Fitting a nanobody to a bacterial nucleotidyltransferase domain

The chemical problem at this site was its mixed character. The target, a bacterial polymerase beta nucleotidyltransferase domain-containing protein, presented helices and loops where hydrophobic side chains lay among charged ones. A binder had to cover the greasy parts without stranding a polar group. All structures and binding effects described here were inferred by computation, and none was observed experimentally.

The target sequence was: MLKTELCRDDDLIIETLRGALPDLAAIYRFGSTATGQAGKDSDVDIAVLPAAPLDPTFRWTLQERLAVALHRSVDLVDLLQASTVMRMQVLESAILLFDGGPAARLRFETAACSGYARLNEERRAILDQVRREGTVYGR

The starting nanobody, 114 residues long, was: QVQLQESGGGLVQAGGSLRLSCAASGSLFSLYVMGWYRQAPGKQREFVAISVGGLTSYAGSVKGRFTISRDNAKNTVYLQMNSLEPEDTAVYYCNVLRYGGDYWGQGTQVTVSA

Computed backbone of the complex, before any changes:
Amino acid sequence: MLKTELCRDDDLIIETLRGALPDLAAIYRFGSTATGQAGKDSDVDIAVLPAAPLDPTFRWTLQERLAVALHRSVDLVDLLQASTVMRMQVLESAILLFDGGPAARLRFETAACSGYARLNEERRAILDQVRREGTVYGR
Amino acid sequence: QVQLQESGGGLVQAGGSLRLSCAASGSLFSLYVMGWYRQAPGKQREFVAISVGGLTSYAGSVKGRFTISRDNAKNTVYLQMNSLEPEDTAVYYCNVLRYGGDYWGQGTQVTVSA
């Protein structure tokens, strides 16, 4: 059971982010603290789905504020600005901490999965071409 | 915009107590991420305490001696400082983190004499 990775500080994460970022659609915890792989000194990986892309300076301020409040290093990801790969990495390990906009969240999650599937199709085609050209090595 | 006004600083003997106050403007005060920081001469500003949604966290150096609290009816956050030590001497700043800004008060001086 992976429930042992539930951080006792999740309420602090939720309340800090909701206080600082009104109209959040979602908050996720991901990475090692979500999968049960974390030690006490592990980074806390947090992702948000905000109403609009976060100002980079304000995102850094939030990250630092969470770090001092939690007494741990924090990485804060803005999912509106994350790459397709990063979005899927977050969603693969995520624990949903807060669901403030279910419709917007579901649209985002669906779009992220569809985008990743298309990226994998493109990668497969490229890899198949390399494999053909590389596997003619004995020619 | 959030405007912050701190008060309650002063001179106190070691072992004594002070209560700092920070009045905040704006609606939805109960949702504000409120904190206290301090800066001693020649040092960087350091975290003291944070309050959000009824939850609190403290720097290790003040845990058990300082208590952050709120009065939502007065839009005010407090820092009760007990068992003060000379090392607590600093300018204490109130802080609010809210979308659109990271707001700071002007600071209030706390001096703890031996």

Numbering runs sequentially along each chain and follows no antibody scheme. In the starting model, the binder's CDR2 lay against target residues D11, L12, E15, T16, A69 and H71, while CDR3 reached G19, A20, P22 and F58. The target's R65 formed hydrogen bonds with binder Y37 and N95 and a salt bridge with binder D102. Each round changed the binder and was judged against the baseline, the best design up to that point.

Given L to W at position 97 in CDR3, the binder was predicted to bind far worse. The leucine had rested against the target's helical F58 and R65, and with tryptophan no reliable complex emerged. The indole may have been too large for that space.

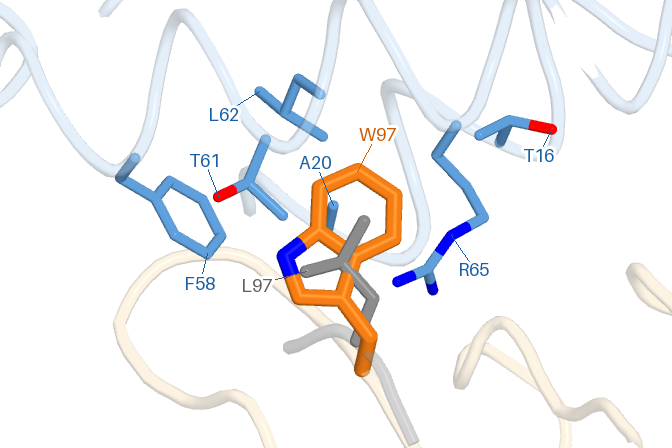
L to W at position 97, laid onto the earlier design's pose near target F58, L62 and R65, with the old side chain gray, the new one orange and target residues blue. These views use one predicted model apiece and draw its polar contacts as dashes; the description keeps to bonds found in a majority of the models.

The binder bearing L to Y at position 55 in CDR2 fell far short of the baseline in the prediction. Leucine had lain against target D11, L12 and E15, whereas the variant could not be placed with confidence. A rigid ring may have fitted that helix face poorly.

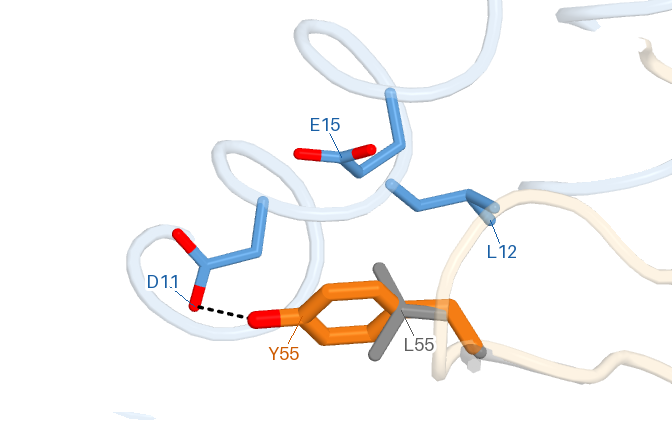
L to Y at position 55, beside target D11, L12 and E15.

The variant with L to M at position 31, Y to R at position 99 and G to W at position 100 was a much weaker predicted binder. Binder L31, in CDR1, had only grazed target G19, and G100 had grazed F58. Binder Y99 had made a main-chain hydrogen bond with A20 and leaned on P22. With no dependable model of the variant, no single substitution could be blamed.

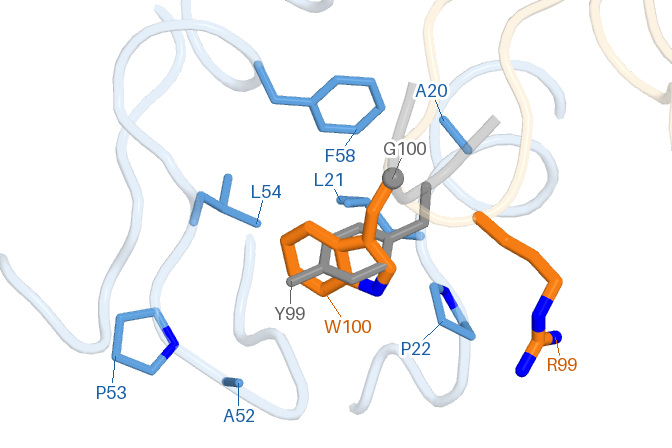
G to W at position 100 and Y to R at position 99, near target A20, L21, P22, L54 and F58.

With R to Y at position 98, Y to R at position 99 and G to W at position 100, the target was expected to be held more tightly, and this became the baseline. Position 98 gave up its hydrogen bond to the backbone of target G19, but binder R99 now paired backbone to backbone with both G19 and A20 while still contacting P22. Binder W100 bonded to the A20 main chain and settled against L21, P22, L54 and F58, a hydrophobic patch well suited to an indole. That burial plausibly helped, although the substitutions were not separated. The previous round had included the same R99 and W100, so their effect evidently depended on what occupied position 98, position 31 or both.

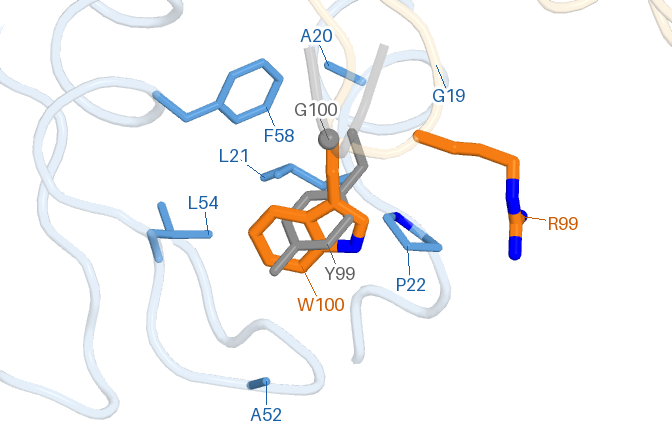
G to W at position 100 and Y to R at position 99, near target G19, A20, L21, P22, L54 and F58.

Introducing Y to H at position 98 gave much looser predicted binding. The tyrosine had only brushed target G19 and A20, yet histidine left no credible pose. Such light contacts did not explain the loss, and the tyrosine may instead have supported the shape of CDR3.

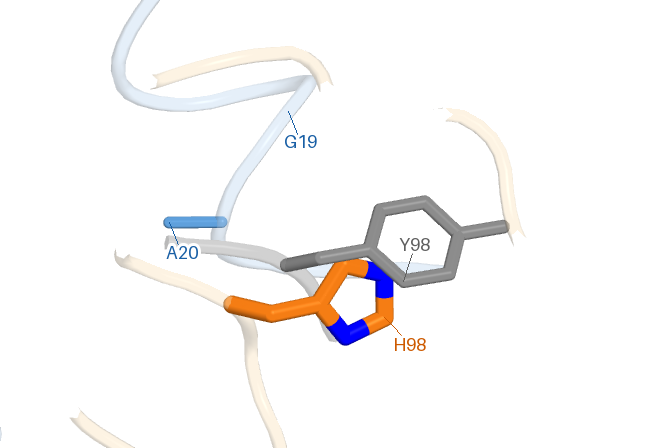
Y to H at position 98, near target G19 and A20.

Modeled next was L to Q at position 31, which appeared to enhance binding and was carried into the baseline. Both residues made only glancing contact with target G19, so the interface offered no explanation. A polar amide may simply have been more comfortable than leucine at its edge.

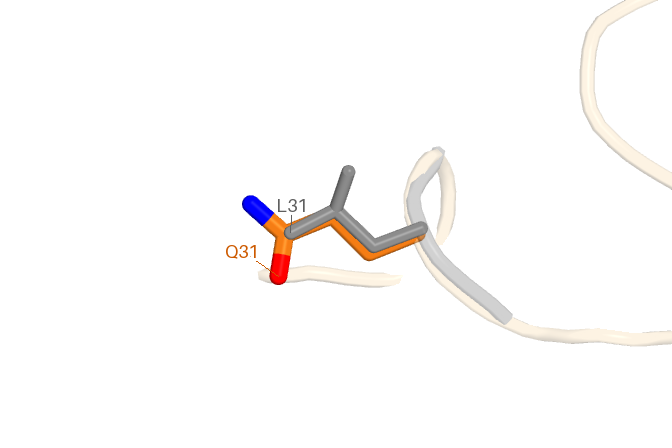
L to Q at position 31, with no target residue close enough to be drawn.

Given G to A at position 101 in CDR3, the binder was predicted to bind worse. Either residue scarcely reached target F58, and binder L97 actually gained contact with A20 and L62. The loop may have needed a backbone conformation that glycine adopts more easily.

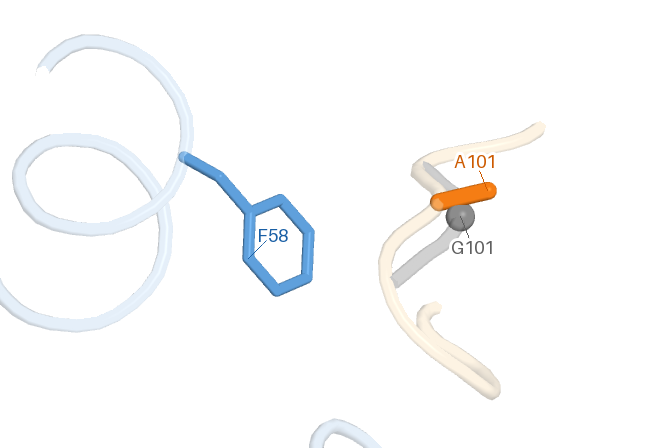
G to A at position 101, near target F58.

The binder bearing V to P at position 52, L to M at position 55 and T to P at position 56 badly underperformed the baseline in the model. Within CDR2, P52 kept contact with target E15 and added L12, and G54 gained a backbone hydrogen bond to E15. However, M55 lost leucine's hold on D11 and L12, and P56 lost the backbone hydrogen bond that threonine had made to target R8 in the baseline. Prolines restrict the main chain, so the loop may have been reshaped.

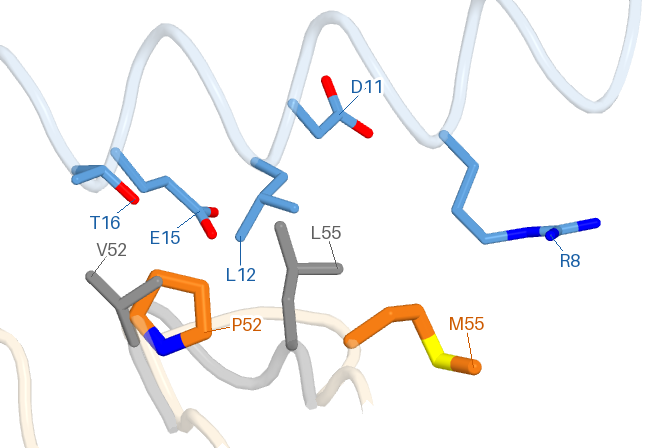
V to P at position 52 and L to M at position 55, near target R8, D11, L12, E15 and T16.

The variant with L to T at position 97, R to H at position 99 and G to K at position 101 was computed to be far weaker. No trustworthy pose remained to show what became of the contacts with target F58, R65 and the G19 to P22 stretch. A smaller, more polar residue at 97 and the loss of glycine were both plausible causes.

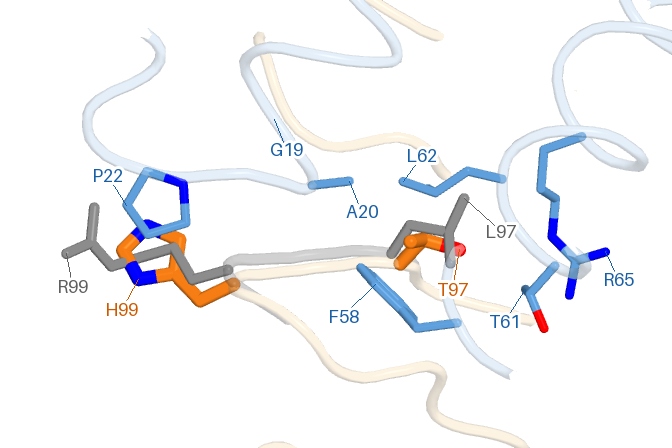
L to T at position 97 and R to H at position 99, near target G19, A20, P22, F58 and R65.

With L to Y at position 97, the target was expected to be held much more weakly. As with tryptophan, the modeled complex became uncertain, which strengthened the inference that the space beside target F58 and R65 could not take a large aromatic ring.

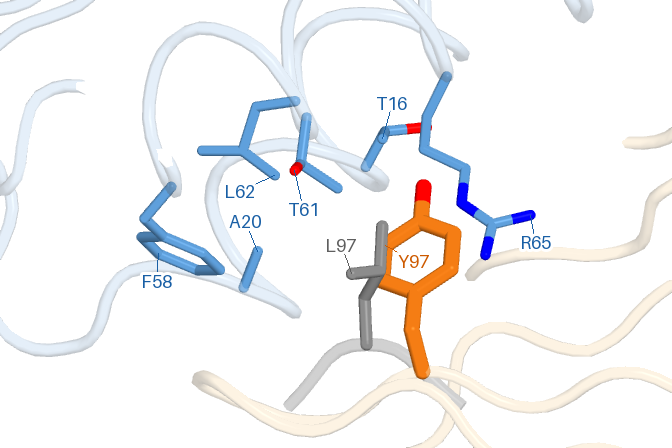
L to Y at position 97, near target F58, T61, L62 and R65.

Introducing V to I at position 33, L to V at position 55 and S to V at position 57 loosened predicted binding greatly. Binder V33 had sat against target T16 and G19, L55 against D11 and L12, and S57 had hydrogen bonded to the A69 backbone. Valine has no hydroxyl to make that bond, but without a convincing pose the cause stayed open.

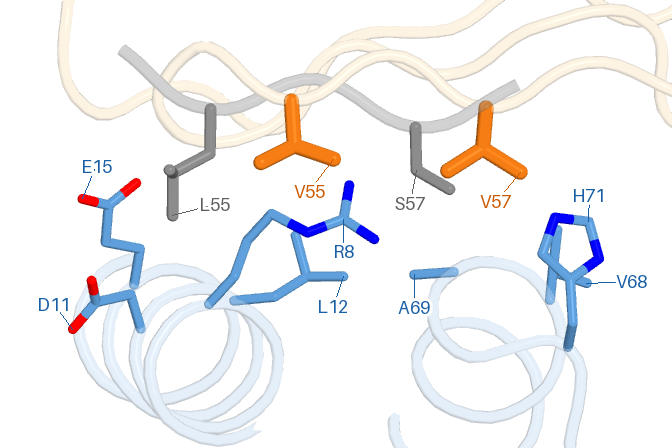
S to V at position 57 and L to V at position 55, near target D11, L12, A69 and H71.

Modeled together, G to S at position 53, L to I at position 97 and R to Y at position 99 appeared to impair binding. Binder S53 gained a hydrogen bond to target E15, I97 added A20 and L62 to leucine's partners, and Y99 preserved the arginine's contacts. The richer interface did not account for the decline, which may have reflected strain in the loops.

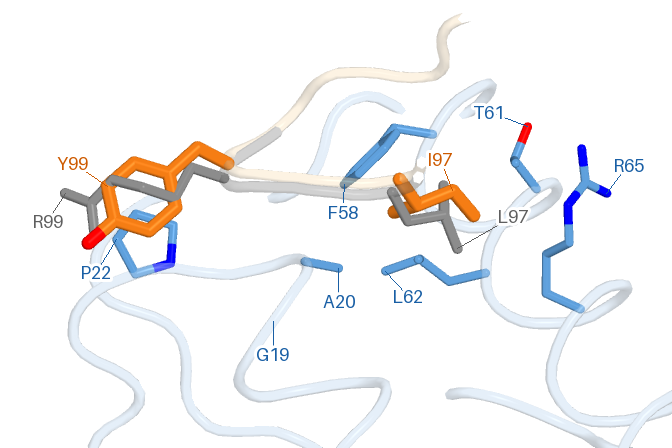
L to I at position 97 and R to Y at position 99, near target A20, P22, F58, L62 and R65.

Given V to H at position 33, S to N at position 57 and W to G at position 100, the binder was predicted to bind far worse. Binder H33 kept target T16 but lost G19, and N57 retained the hydrogen bond to A69 without the snug contact. Binder G100 still bonded to the A20 backbone but left L21, P22, L54 and F58 without their indole partner, probably a substantial part of the cost.

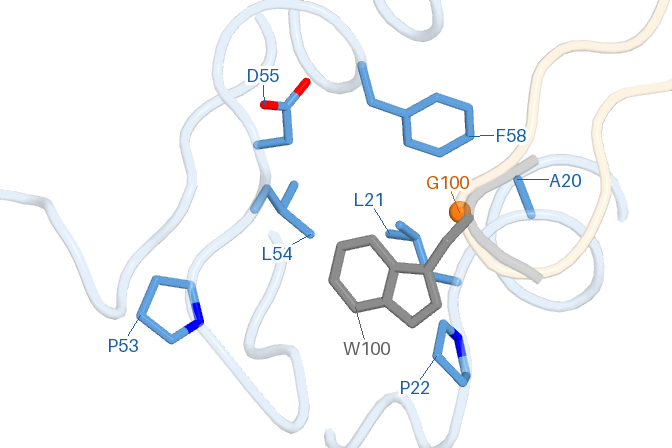
W to G at position 100, near target A20, L21, P22, L54 and F58.

The binder bearing S to R at position 57 performed about like the baseline in the prediction and was not kept. Arginine abandoned target A69 for a salt bridge with D9 and contact with L12. Binder I50 also lost A69, while L97 picked up L62. The gains and losses seemed to cancel.

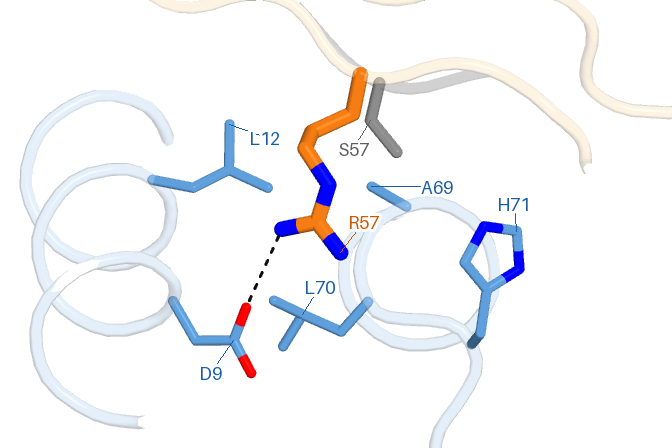
S to R at position 57, near target D9, L12, A69 and H71.

The variant with G to H at position 53, N to W at position 95 and W to L at position 100 was a far weaker predicted binder, with no well-defined pose. It put bulk where glycine had skimmed target E15, removed an amide that bonded to R65, and shrank the side chain covering L21, P22, L54 and F58. Any of these could have been responsible.

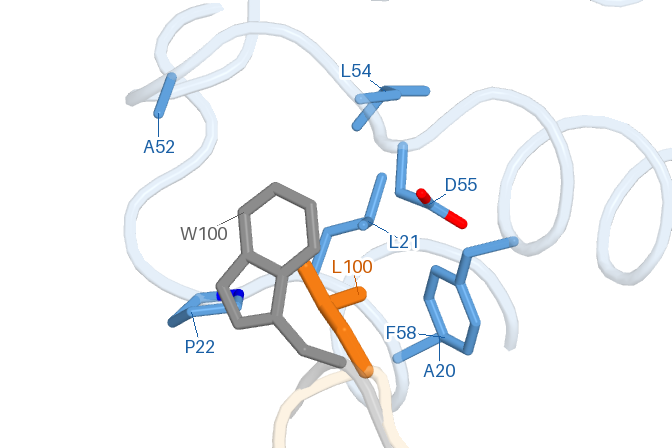
W to L at position 100, laid onto the earlier design's pose near target L21, P22, L54 and F58.

With Y to E at position 98, R to Y at position 99 and W to G at position 100, the expected hold on the target was much weaker. Binder E98 remained peripheral. Y99 reached target L21 but lost the backbone bond to G19, and G100 lost both the A20 bond and the hydrophobic packing, only grazing F58. An aromatic ring at 99 apparently could not make up for these losses.

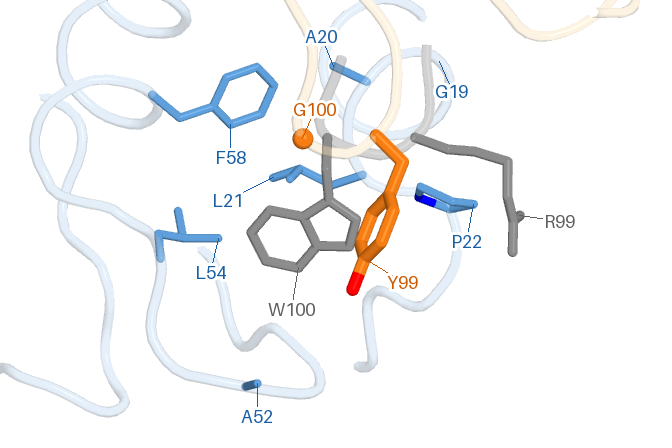
R to Y at position 99 and W to G at position 100, near target G19, A20, L21, P22, L54 and F58.

Introducing Y to L at position 98 gave much looser predicted binding. Leucine itself made only light contact with target G19, A20 and F58, but its neighbors changed. Binder R99 lost its G19 bond and P22 contact, and W100 lost its A20 bond. New contacts from binder V52 to T16, L97 to L62 and R99 to L21 did not compensate. This again suggested that tyrosine held CDR3 in position for backbone pairing.

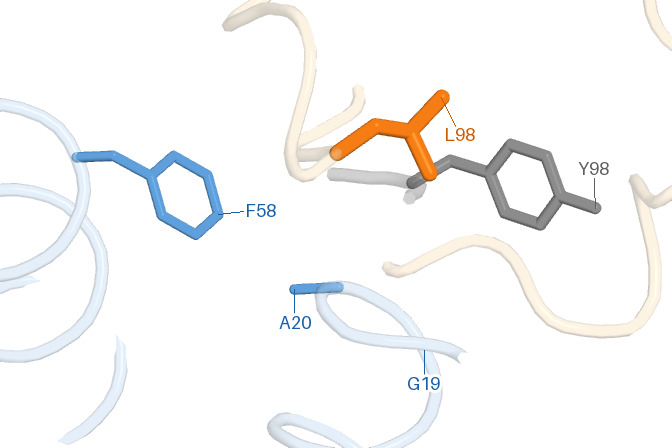
Y to L at position 98, near target G19, A20 and F58.

The best design overall carried L to Q at position 31, R to Y at position 98, Y to R at position 99 and G to W at position 100. It was predicted to bind far better than the start, with a confidently modeled interface.

Its sequence was: QVQLQESGGGLVQAGGSLRLSCAASGSLFSQYVMGWYRQAPGKQREFVAISVGGLTSYAGSVKGRFTISRDNAKNTVYLQMNSLEPEDTAVYYCNVLYRWGDYWGQGTQVTVSA

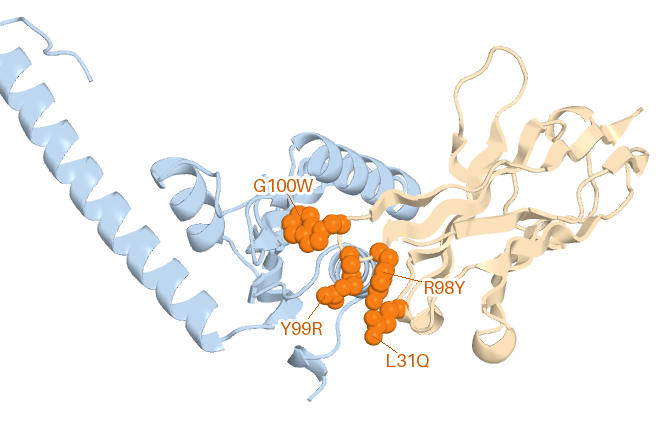
The whole final complex, with the target pale blue, the binder pale orange and the side chains that differ from the start as orange spheres.

The predictions favored a binder whose CDR3 paired its main chain at positions 99 and 100 with target G19 and A20, and laid a tryptophan from position 100 across L21, P22, L54 and F58. Around these, they favored tyrosine at 98, glycine at 101 and leucine at 97 against target F58 and R65, with binder N95 and D102 supplying polar partners for R65. On the other side of the interface, the favored design kept a small hydrophobic V33 against target T16 and G19, and L55 against D11 and L12. Position 57 accepted serine or arginine, and peripheral position 31 did better with glutamine than leucine. The changes to avoid were large aromatics at 97, tyrosine at 55 and histidine or leucine at 98, and, less certainly because they came with other substitutions, prolines in CDR2 and a smaller residue at 100. Extra contacts alone were a poor guide to predicted binding.